The target is a WGR domain-containing protein from a bacterium, and the site considered here is a difficult mix. Its strands present a greasy surface (Y12, V14, M29, V43, V45, I55, V85) interrupted by polar Q33 and T57, basic K53 and acidic E86. Loops at its margin add R25, T35, K49 and G50. A binder must cover the hydrophobic part closely while giving the charged and polar groups something suitable to meet. The starting point was a nanobody, whose three variable loops (CDR1, CDR2 and CDR3) usually do most of the touching.

Every structure and every binding outcome described here was computed; none was measured in a laboratory.

Target sequence: MDFEQAPDSFGYIVFDRTDREADARRFYMIAWQSTLLDDGAVVRVFGRKGRWKRIITTPYPSLQAAWPLIRATVKTRLRHQYRIVESG
Starting nanobody sequence: QVQLVESGGGLVRPGGSLRLSCAASGSKSIFIDMGWYRQAPGKQRELVARINIVGWTDYADSVKGRFTISRDNAKNAVYLQMNSLKPEDTAVYYCNAEVVRLNGIDYWGQGTQVTVSS

Folding the sequences together gives this model.
């Protein structure tokens, strides 16, 4: 995802990565969760299959303000060989 | 505000099948884990099956091989296919969803009765 400007809306992207090692499967999700107003939060959920997960929620006053984090996160996941398996 | 609505419960003979459905409405929340719990009279509520956003599943030992959980992230829905039903599967089945936004607050449906009897 190489857009420098924030889109009008953003839902979520789910990534996974299957390492060659046994049971070394990882997932990563990044989502924009808006309120009834224009503000919202970037939600990042990641972990390893059957082991653990972590949730990081970072509030932002708008999707536009959150876009640099979202864009950077997507670029980093792709650079680290994660692949997109679902988006919405 | 999240509202979970179950359907698909009912009366079935031993060896029969039922498919439970649960859909979230009134919300654009992102769900991490969705699942099914059940409670028989006089017993504690127990986990039946859970599925995370990427489709990884966990099952109670008592239902492995007979029940299959699945989800549709676009519809915010979770399903439980119950095959080879036994009388001990008789219980109220509750849908559960973990919402990520506010520290993973759980939401519960009102429950749907499953009765397995000859």
């Amino acid at each position: 995802m190489d857009f420098e400007q924030a889109p009008d809306s953003f839902g979520y992207i789910v990534f996974d990565r299957t390492d060659r090692e046994a049971d070394a499967r990882r997932f990563y999700m990044i989502a924009w969760q808006s309120t009834l107003l224009d503000d919202g939060a970037v939600v990042r959920v990641f972990g390893r299959k059957g082991r653990w997960k972590r949730i990081i929620t970072t509030p932002y006053p708008s999707l536009q303000a959150a876009w640099p984090l979202i864009r950077a996160t997507v670029k980093t996941r792709l650079r680290h060989q994660y692949r997109i398996v679902e988006s919405g | 505000q999240v509202q979970l609505v179950e359907s698909g419960g009912g009366l079935v003979r031993p060896g029969g099948s039922l498919r439970l459905s649960c859909a979230a409405s009134g919300s654009k929340s992102i769900f991490i884990d969705m699942g099914w719990y059940r409670q028989a009279p006089g017993k504690q509520r127990e986990l039946v099956a859970r599925i995370n956003i990427v489709g990884w599943t966990d099952y109670a030992d008592s239902v492995k091989g007979r029940f299959t959980i699945s989800r549709d992230n676009a519809k915010n829905a979770v399903y439980l296919q119950m095959n080879s039903l036994k009388p001990e599967d008789t219980a109220v089945y509750y849908c559960n969803a973990e919402v990520v936004r506010l520290n993973g607050i759980d939401y519960w449906g009102q429950g749907t009765q499953v009765t397995v009897s000859s």

Residues are numbered sequentially along each chain, not by an antibody scheme.

### Step 1: V54A

V54 sat in CDR2. The starting nanobody had no trustworthy modelled pose, so no contacts could be assigned to this valine. The replacement trimmed it to alanine.

The V54A mutant was predicted to bind the target more avidly than the starting design, and it became the working design. In its model, A54 lightly touched the target's V14 and F27. A smaller side chain may have let CDR2 sit closer, but without a reliable earlier pose that is a guess.

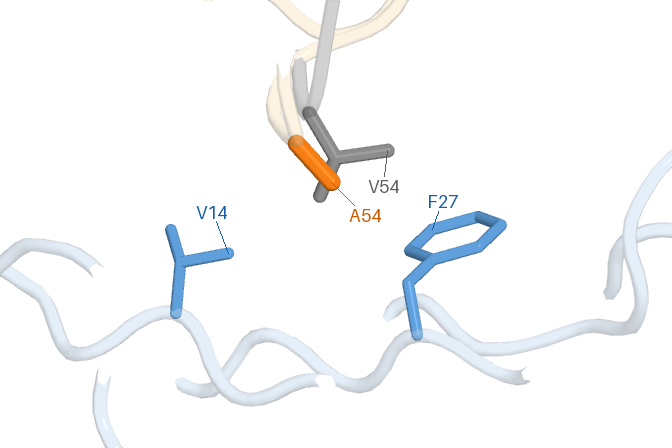
Close-up of V54A, with the old side chain in gray, the new one in orange and the target's V14 and F27 in blue. The close-ups each come from a single predicted structure, whose polar contacts are dashed; the text follows the consensus of the predictions, so the two can differ.

### Step 2: K28T

K28, in CDR1, made only a slight contact with the target's Q33. Threonine is shorter and uncharged.

The K28T variant's predicted binding to the target paralleled that of the working design, which stayed as it was. T28 had no lasting contact with the target. The lysine had probably contributed little, since its one contact was so slight.

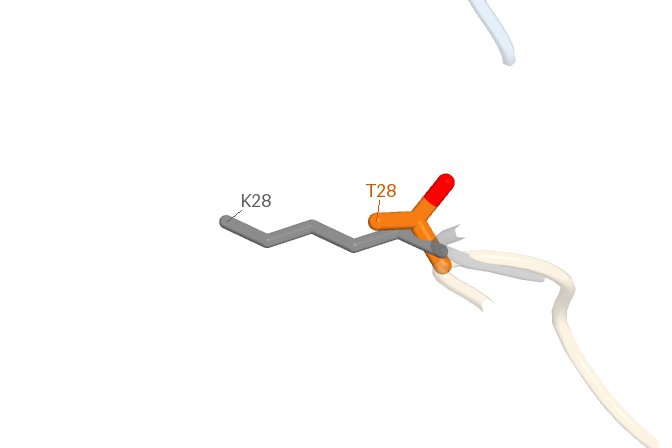
Close-up of K28T, where no target residue is close enough to be drawn.

### Step 3: A54H

This step returned to A54 in CDR2, which brushed against the target's V14 and F27. Histidine put a much larger, more polar ring in its place.

The computed verdict on the A54H variant was a severely impaired binder, so A54 was kept. No reliable pose emerged, and the new contacts are unknown. A bulky polar ring probably suited this greasy spot poorly.

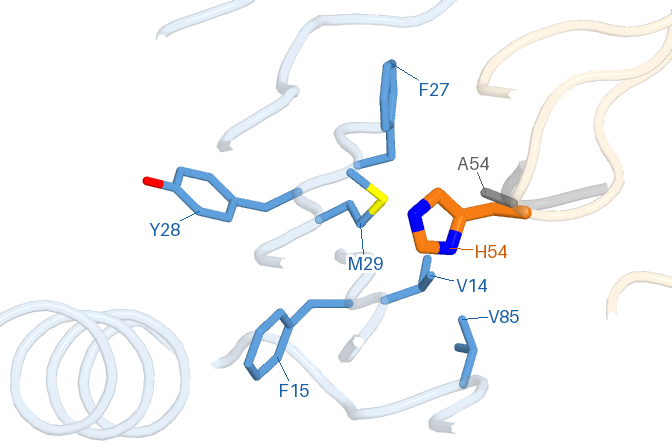
Close-up of A54H, the variant laid onto the earlier design's pose, with the target's V14, F15, F27, Y28, M29 and V85.

### Step 4: L102I

L102, in CDR3, made a hydrogen bond through its backbone to the target's T57. Isoleucine has the same number of carbons, branched differently.

L102I was predicted to render the binder neither more nor less potent, and L102 stayed. The hydrogen bond to T57 was no longer steady in the model, and I102 gained no lasting contact to replace it. The contacts alone do not explain why the prediction held level.

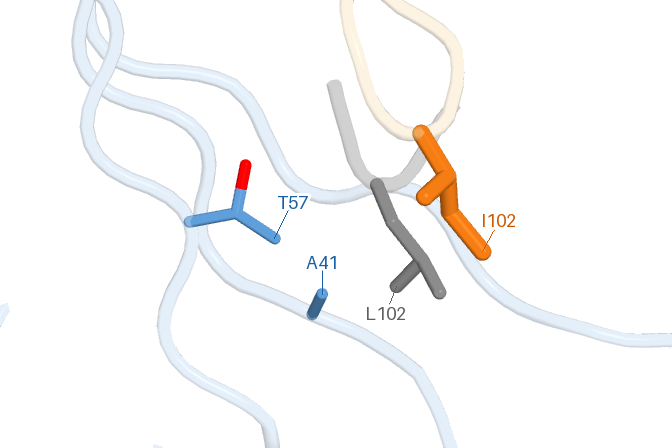
Close-up of L102I, with the target's A41 and T57.

### Step 5: S29H + N103T

Two loops changed together. S29, in CDR1, lightly touched the target's Q33, while N103, in CDR3, had no steady contact. Histidine and threonine took their places.

The S29H + N103T mutant was expected to bind the target just as the working design did, so neither replacement was carried forward. H29 lost the contact with Q33, and T103 lightly touched I55. Elsewhere, the binder's I32 no longer packed against I55, nor I53 against F27. These small gains and losses may have balanced, though the pair cannot show what either replacement did alone.

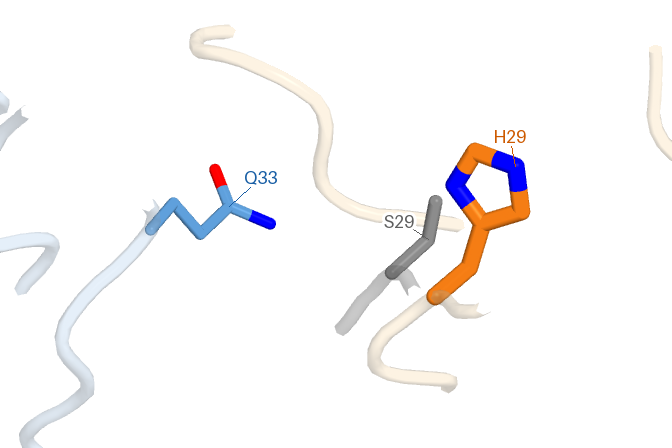
Close-up of S29H, with the target's Q33.

### Step 6: I32Y + E98R

I32, in CDR1, packed against the target's V45, K53 and I55. E98, in CDR3, formed a salt bridge with K53. The replacements brought in an aromatic ring with a hydroxyl at 32 and reversed the charge at 98.

The I32Y + E98R variant's predicted binding to the target underperformed that of the working design, which was retained. The model gave no dependable pose, so the new contacts are unknown. Arginine near K53 would set two positive charges against each other, a plausible part of the loss, but the tyrosine's share cannot be separated.

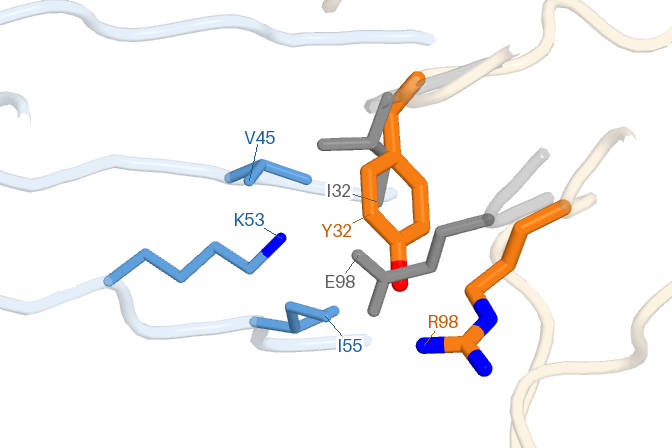
Close-up of I32Y and E98R, with the target's V45, K53 and I55.

### Step 7: I32R + I53V

I32 still lay against the target's V45, K53 and I55. I53, in CDR2, packed against V14, F27 and M29. Arginine replaced the first isoleucine, and the slightly smaller valine replaced the second.

The computed verdict on the I32R + I53V variant was a greatly impaired binder, and both isoleucines stayed. Again the model offered no pose to trust. A positive charge placed among hydrophobic residues and beside K53 is a likely contributor, although the valine's effect was not isolated.

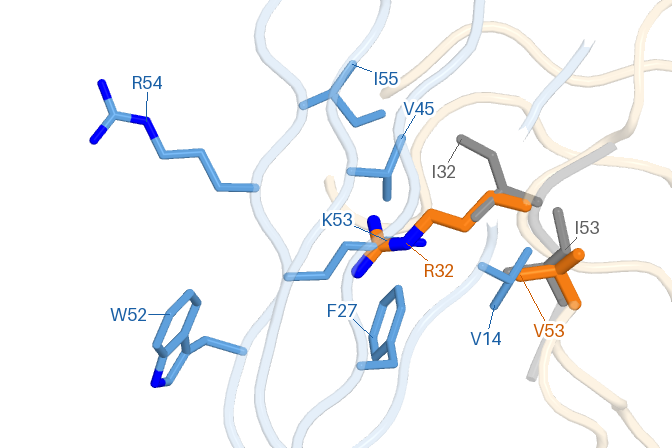
Close-up of I32R and I53V, the variant laid onto the earlier design's pose, with the target's V14, F27, V45, W52, K53, R54 and I55.

### Step 8: E98V

Here E98, the salt-bridge partner of the target's K53, was replaced on its own. Valine carries no charge and is smaller.

E98V was predicted to render the binder neither more nor less potent, so the glutamate remained. V98 had no steady contact, and the salt bridge was gone. Meanwhile the binder's I53 gained packing on Y12 but lost F27, V100 gained M29, and I30 lost A31. The new hydrophobic contacts may have offset the lost charge pair.

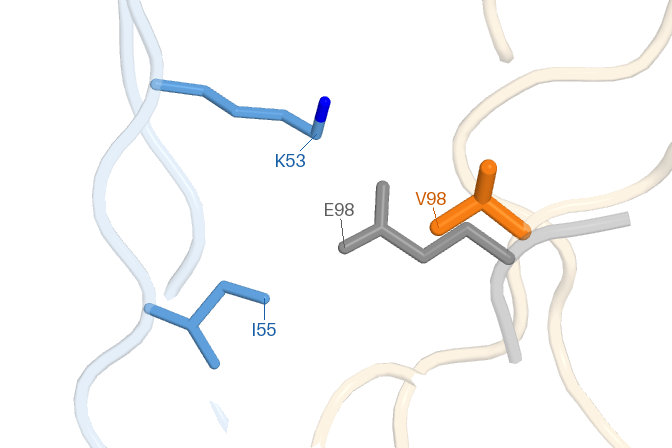
Close-up of E98V, with the target's K53 and I55.

### Step 9: G104L

G104, near the end of CDR3, only grazed the target's I55, having no side chain to offer. Leucine supplied a sizeable greasy one.

The G104L mutant was predicted to bind the target far more avidly than the working design, and it was carried forward alongside V54A. L104 packed against V45 and I55. The binder's I32 gained M29 but lost I55, while I30 lost A31 and I53 lost F27. Filling an empty spot beside two hydrophobic residues is the likeliest reason for the large gain.

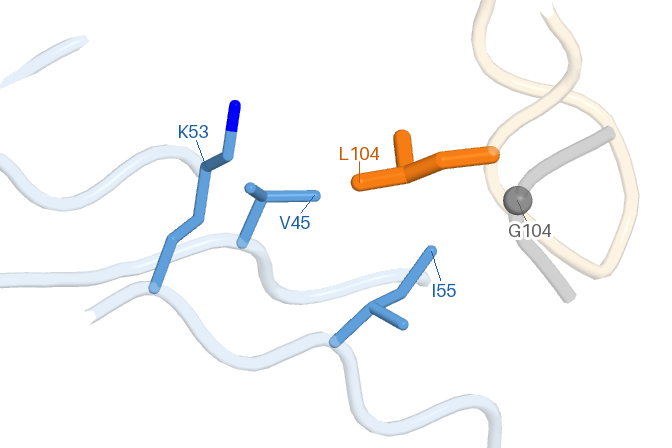
Close-up of G104L, with the target's V45, K53 and I55.

### Step 10: I30R + D33N

Both positions lay in CDR1. I30 packed against the target's Y12, and D33 formed a salt bridge with K53. Arginine replaced the isoleucine, and asparagine removed the aspartate's negative charge.

The I30R + D33N variant's predicted binding to the target fell far below that of the working design, which was kept. No dependable pose was available. Losing a greasy contact and a charge pair together could account for the damage, but their shares are unknown.

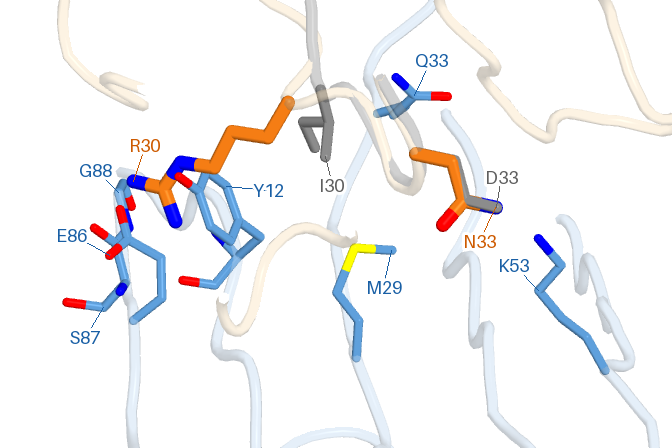
Close-up of I30R and D33N, the variant laid onto the earlier design's pose, with the target's Y12, M29, Q33, K53, E86, S87 and G88.

### Step 11: N103S

N103, in CDR3, now had a slight contact with the target's I55. Serine is smaller but still polar.

The computed verdict on the N103S variant was an equivalent binder, and the asparagine stayed. S103 kept the same light contact with I55. One small polar side chain had probably stood in for another at little cost.

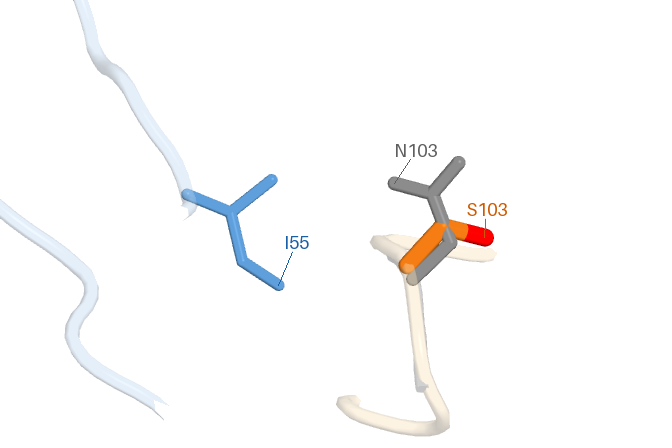
Close-up of N103S, with the target's I55.

### Step 12: T57M

The binder's own T57, at the end of CDR2, lightly touched the target's K49. Methionine is longer and more hydrophobic.

T57M was predicted to render the binder neither more nor less potent, so the threonine was retained. M57 touched K49 just as lightly. The added length seemingly found nothing greasy to cover.

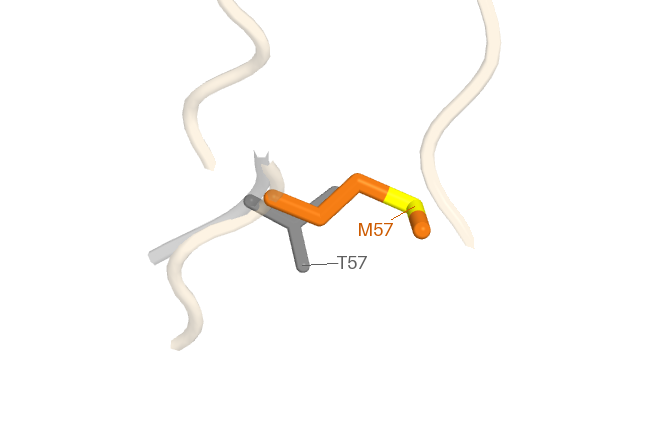
Close-up of T57M, where no target residue is close enough to be drawn.

### Step 13: V100L

V100, in CDR3, packed against the target's V43 and made a hydrogen bond through its backbone to Q33. Leucine is one carbon larger.

The V100L mutant was expected to bind the target just as the working design did, and V100 stayed. L100 kept both interactions and also packed against Q33, while the binder's I32 lost its packing on V45. That exchange may explain the level result.

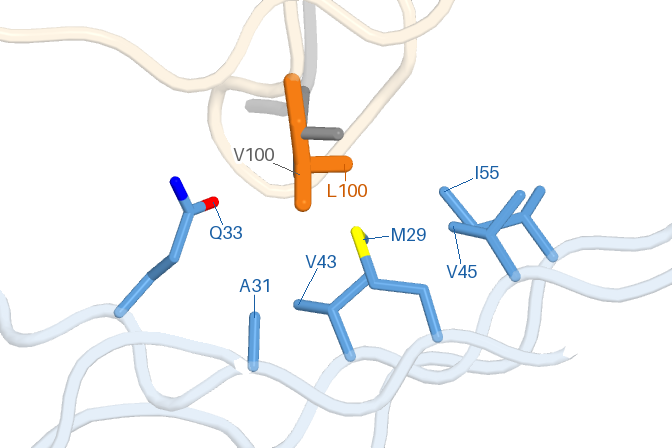
Close-up of V100L, with the target's M29, A31, Q33, V43, V45 and I55.

### Step 14: A54L

A54 now lightly touched the target's V14, D16, F27 and V85. Leucine offered a far larger hydrophobic side chain.

The A54L variant's predicted binding to the target underperformed that of the working design, so alanine held its place. L54 packed against V14, D16 and F27 but lost V85. More packing did not bring better predicted binding; crowding is a possible reason, though the contacts do not prove it.

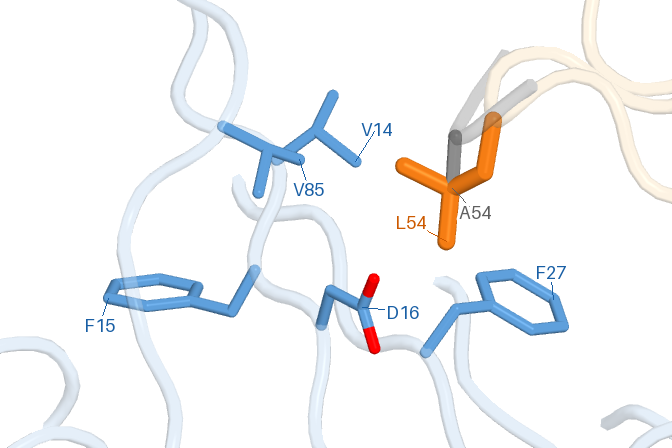
Close-up of A54L, with the target's V14, F15, D16, F27 and V85.

### Step 15: K28G + I32L

K28 had no steady contact with the target, while I32 packed against F27, M29 and V45. The replacements, both in CDR1, removed the lysine side chain entirely and exchanged isoleucine for leucine.

The computed verdict on the K28G + I32L variant was an improved binder, and both replacements joined V54A and G104L in the working design. G28 lightly touched Q33, L32 packed against V45 alone, and the binder's V100 gained M29. Since L32 touched fewer residues than I32 had, the contacts do not clearly explain the gain, and neither replacement can claim it.

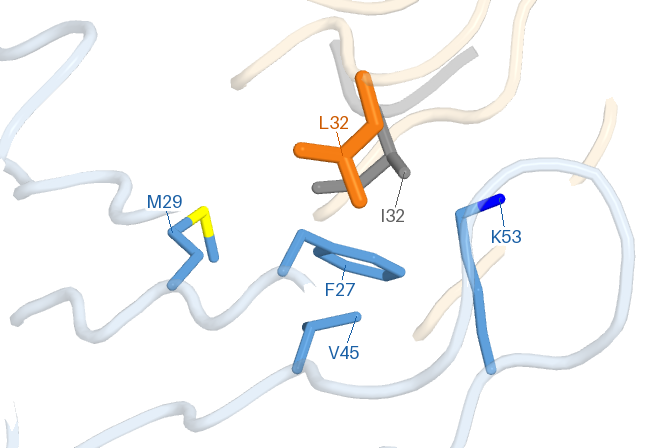
Close-up of I32L, with the target's F27, M29, V45 and K53.

### Step 16: N52Y

N52, in CDR2, lightly touched the target's K49. Tyrosine offered a large aromatic ring and a hydroxyl.

N52Y was predicted to render the binder neither more nor less potent, so N52 remained. Y52 packed against K49 and its side chain formed a hydrogen bond to the backbone of G50. The binder's L32 also gained K53, and V100 gained V45. Why these additions brought no predicted benefit is unclear from the contacts.

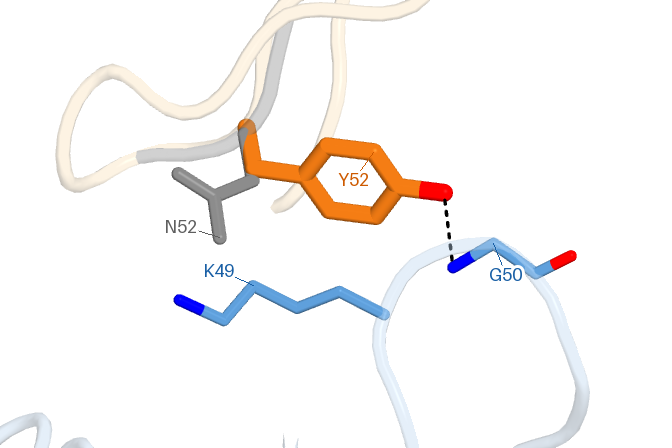
Close-up of N52Y, with the target's K49 and G50.

### Step 17: L102V

L102 now made backbone hydrogen bonds to the target's Q33 and T57, and its side chain packed against T35. Valine is one carbon shorter.

The L102V mutant was predicted to bind the target less avidly than the working design, and leucine stayed. Both hydrogen bonds survived, but V102 packed against T57 instead of T35. The smaller side chain probably covered the site less well.

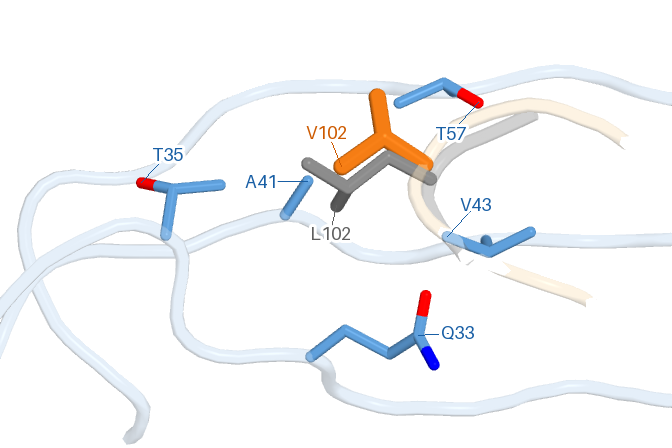
Close-up of L102V, with the target's Q33, T35, A41, V43 and T57.

### Step 18: I30S + L102A

I30 packed against the target's Y12 and M29, while L102 held its contacts with Q33, T57 and T35. Serine and alanine cut both side chains down.

The I30S + L102A variant's predicted binding to the target fell far short of that of the working design, so neither replacement was kept. S30 only lightly touched Y12, M29 and Q33. A102 kept its backbone hydrogen bond to the target's T57 but lost Q33 and T35, while the binder's T57 gained a backbone hydrogen bond to K49. Lost hydrophobic bulk is the likely cause, though the two sites cannot be judged apart.

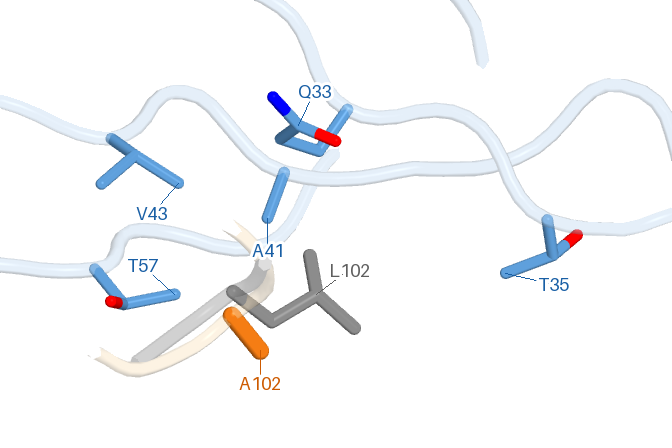
Close-up of L102A, with the target's Q33, T35, A41, V43 and T57.

### The final design

The best design overall was the one reached at step 15, carrying K28G, I32L, V54A and G104L. It was predicted to bind far better than the starting nanobody, with a confident modelled interface.

Final nanobody sequence: QVQLVESGGGLVRPGGSLRLSCAASGSGSIFLDMGWYRQAPGKQRELVARINIAGWTDYADSVKGRFTISRDNAKNAVYLQMNSLKPEDTAVYYCNAEVVRLNLIDYWGQGTQVTVSS

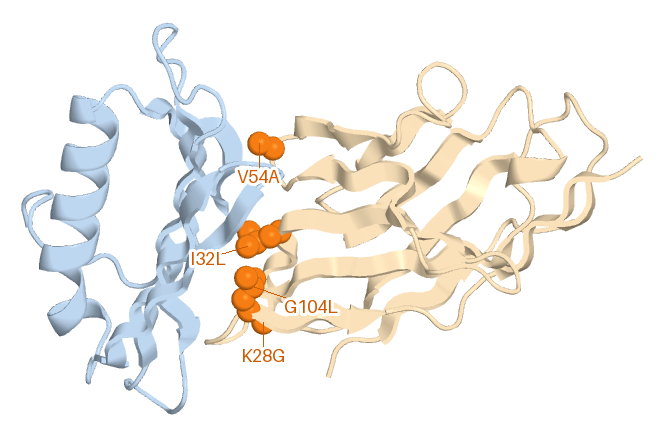
The whole final complex, with the target in pale blue, the binder in pale orange and the side chains that differ from the start as orange spheres.

### What this target wants from a binder

The predictions favor a hydrophobic core with a few well-placed polar partners. In CDR3, position 104 wanted a greasy side chain: leucine, lying against the target's K53 and I55, was far better than glycine. Position 102 favored the bulk of leucine; isoleucine matched it in an earlier background, but valine was worse. At position 100, valine and leucine served equally, beside M29 and V43.

In CDR2, position 54 called for something small. Alanine was predicted to beat valine, leucine and, by a wide margin, histidine. The neighboring I53, on Y12, V14 and E86, and W56, on R25, K49 and G50, look useful in the model, but W56 was never varied and I53 only in a pair.

In CDR1, hydrophobic residues at 30 and 32 fit the contacts with Y12, M29 and V45. Arginine at either position, serine at 30 and tyrosine at 32 all appeared in weaker predicted binders, but always with a second replacement, so the warning is provisional.

K53 invites negative charge. D33 and E98 both bridge to it in the final model, yet losing E98 alone cost nothing in an earlier background, and D33 was never tested alone. Positive charge nearby is best avoided. Positions 52, 57 and 103 tolerated the single changes tried, which makes them better places for variation than for seeking large gains.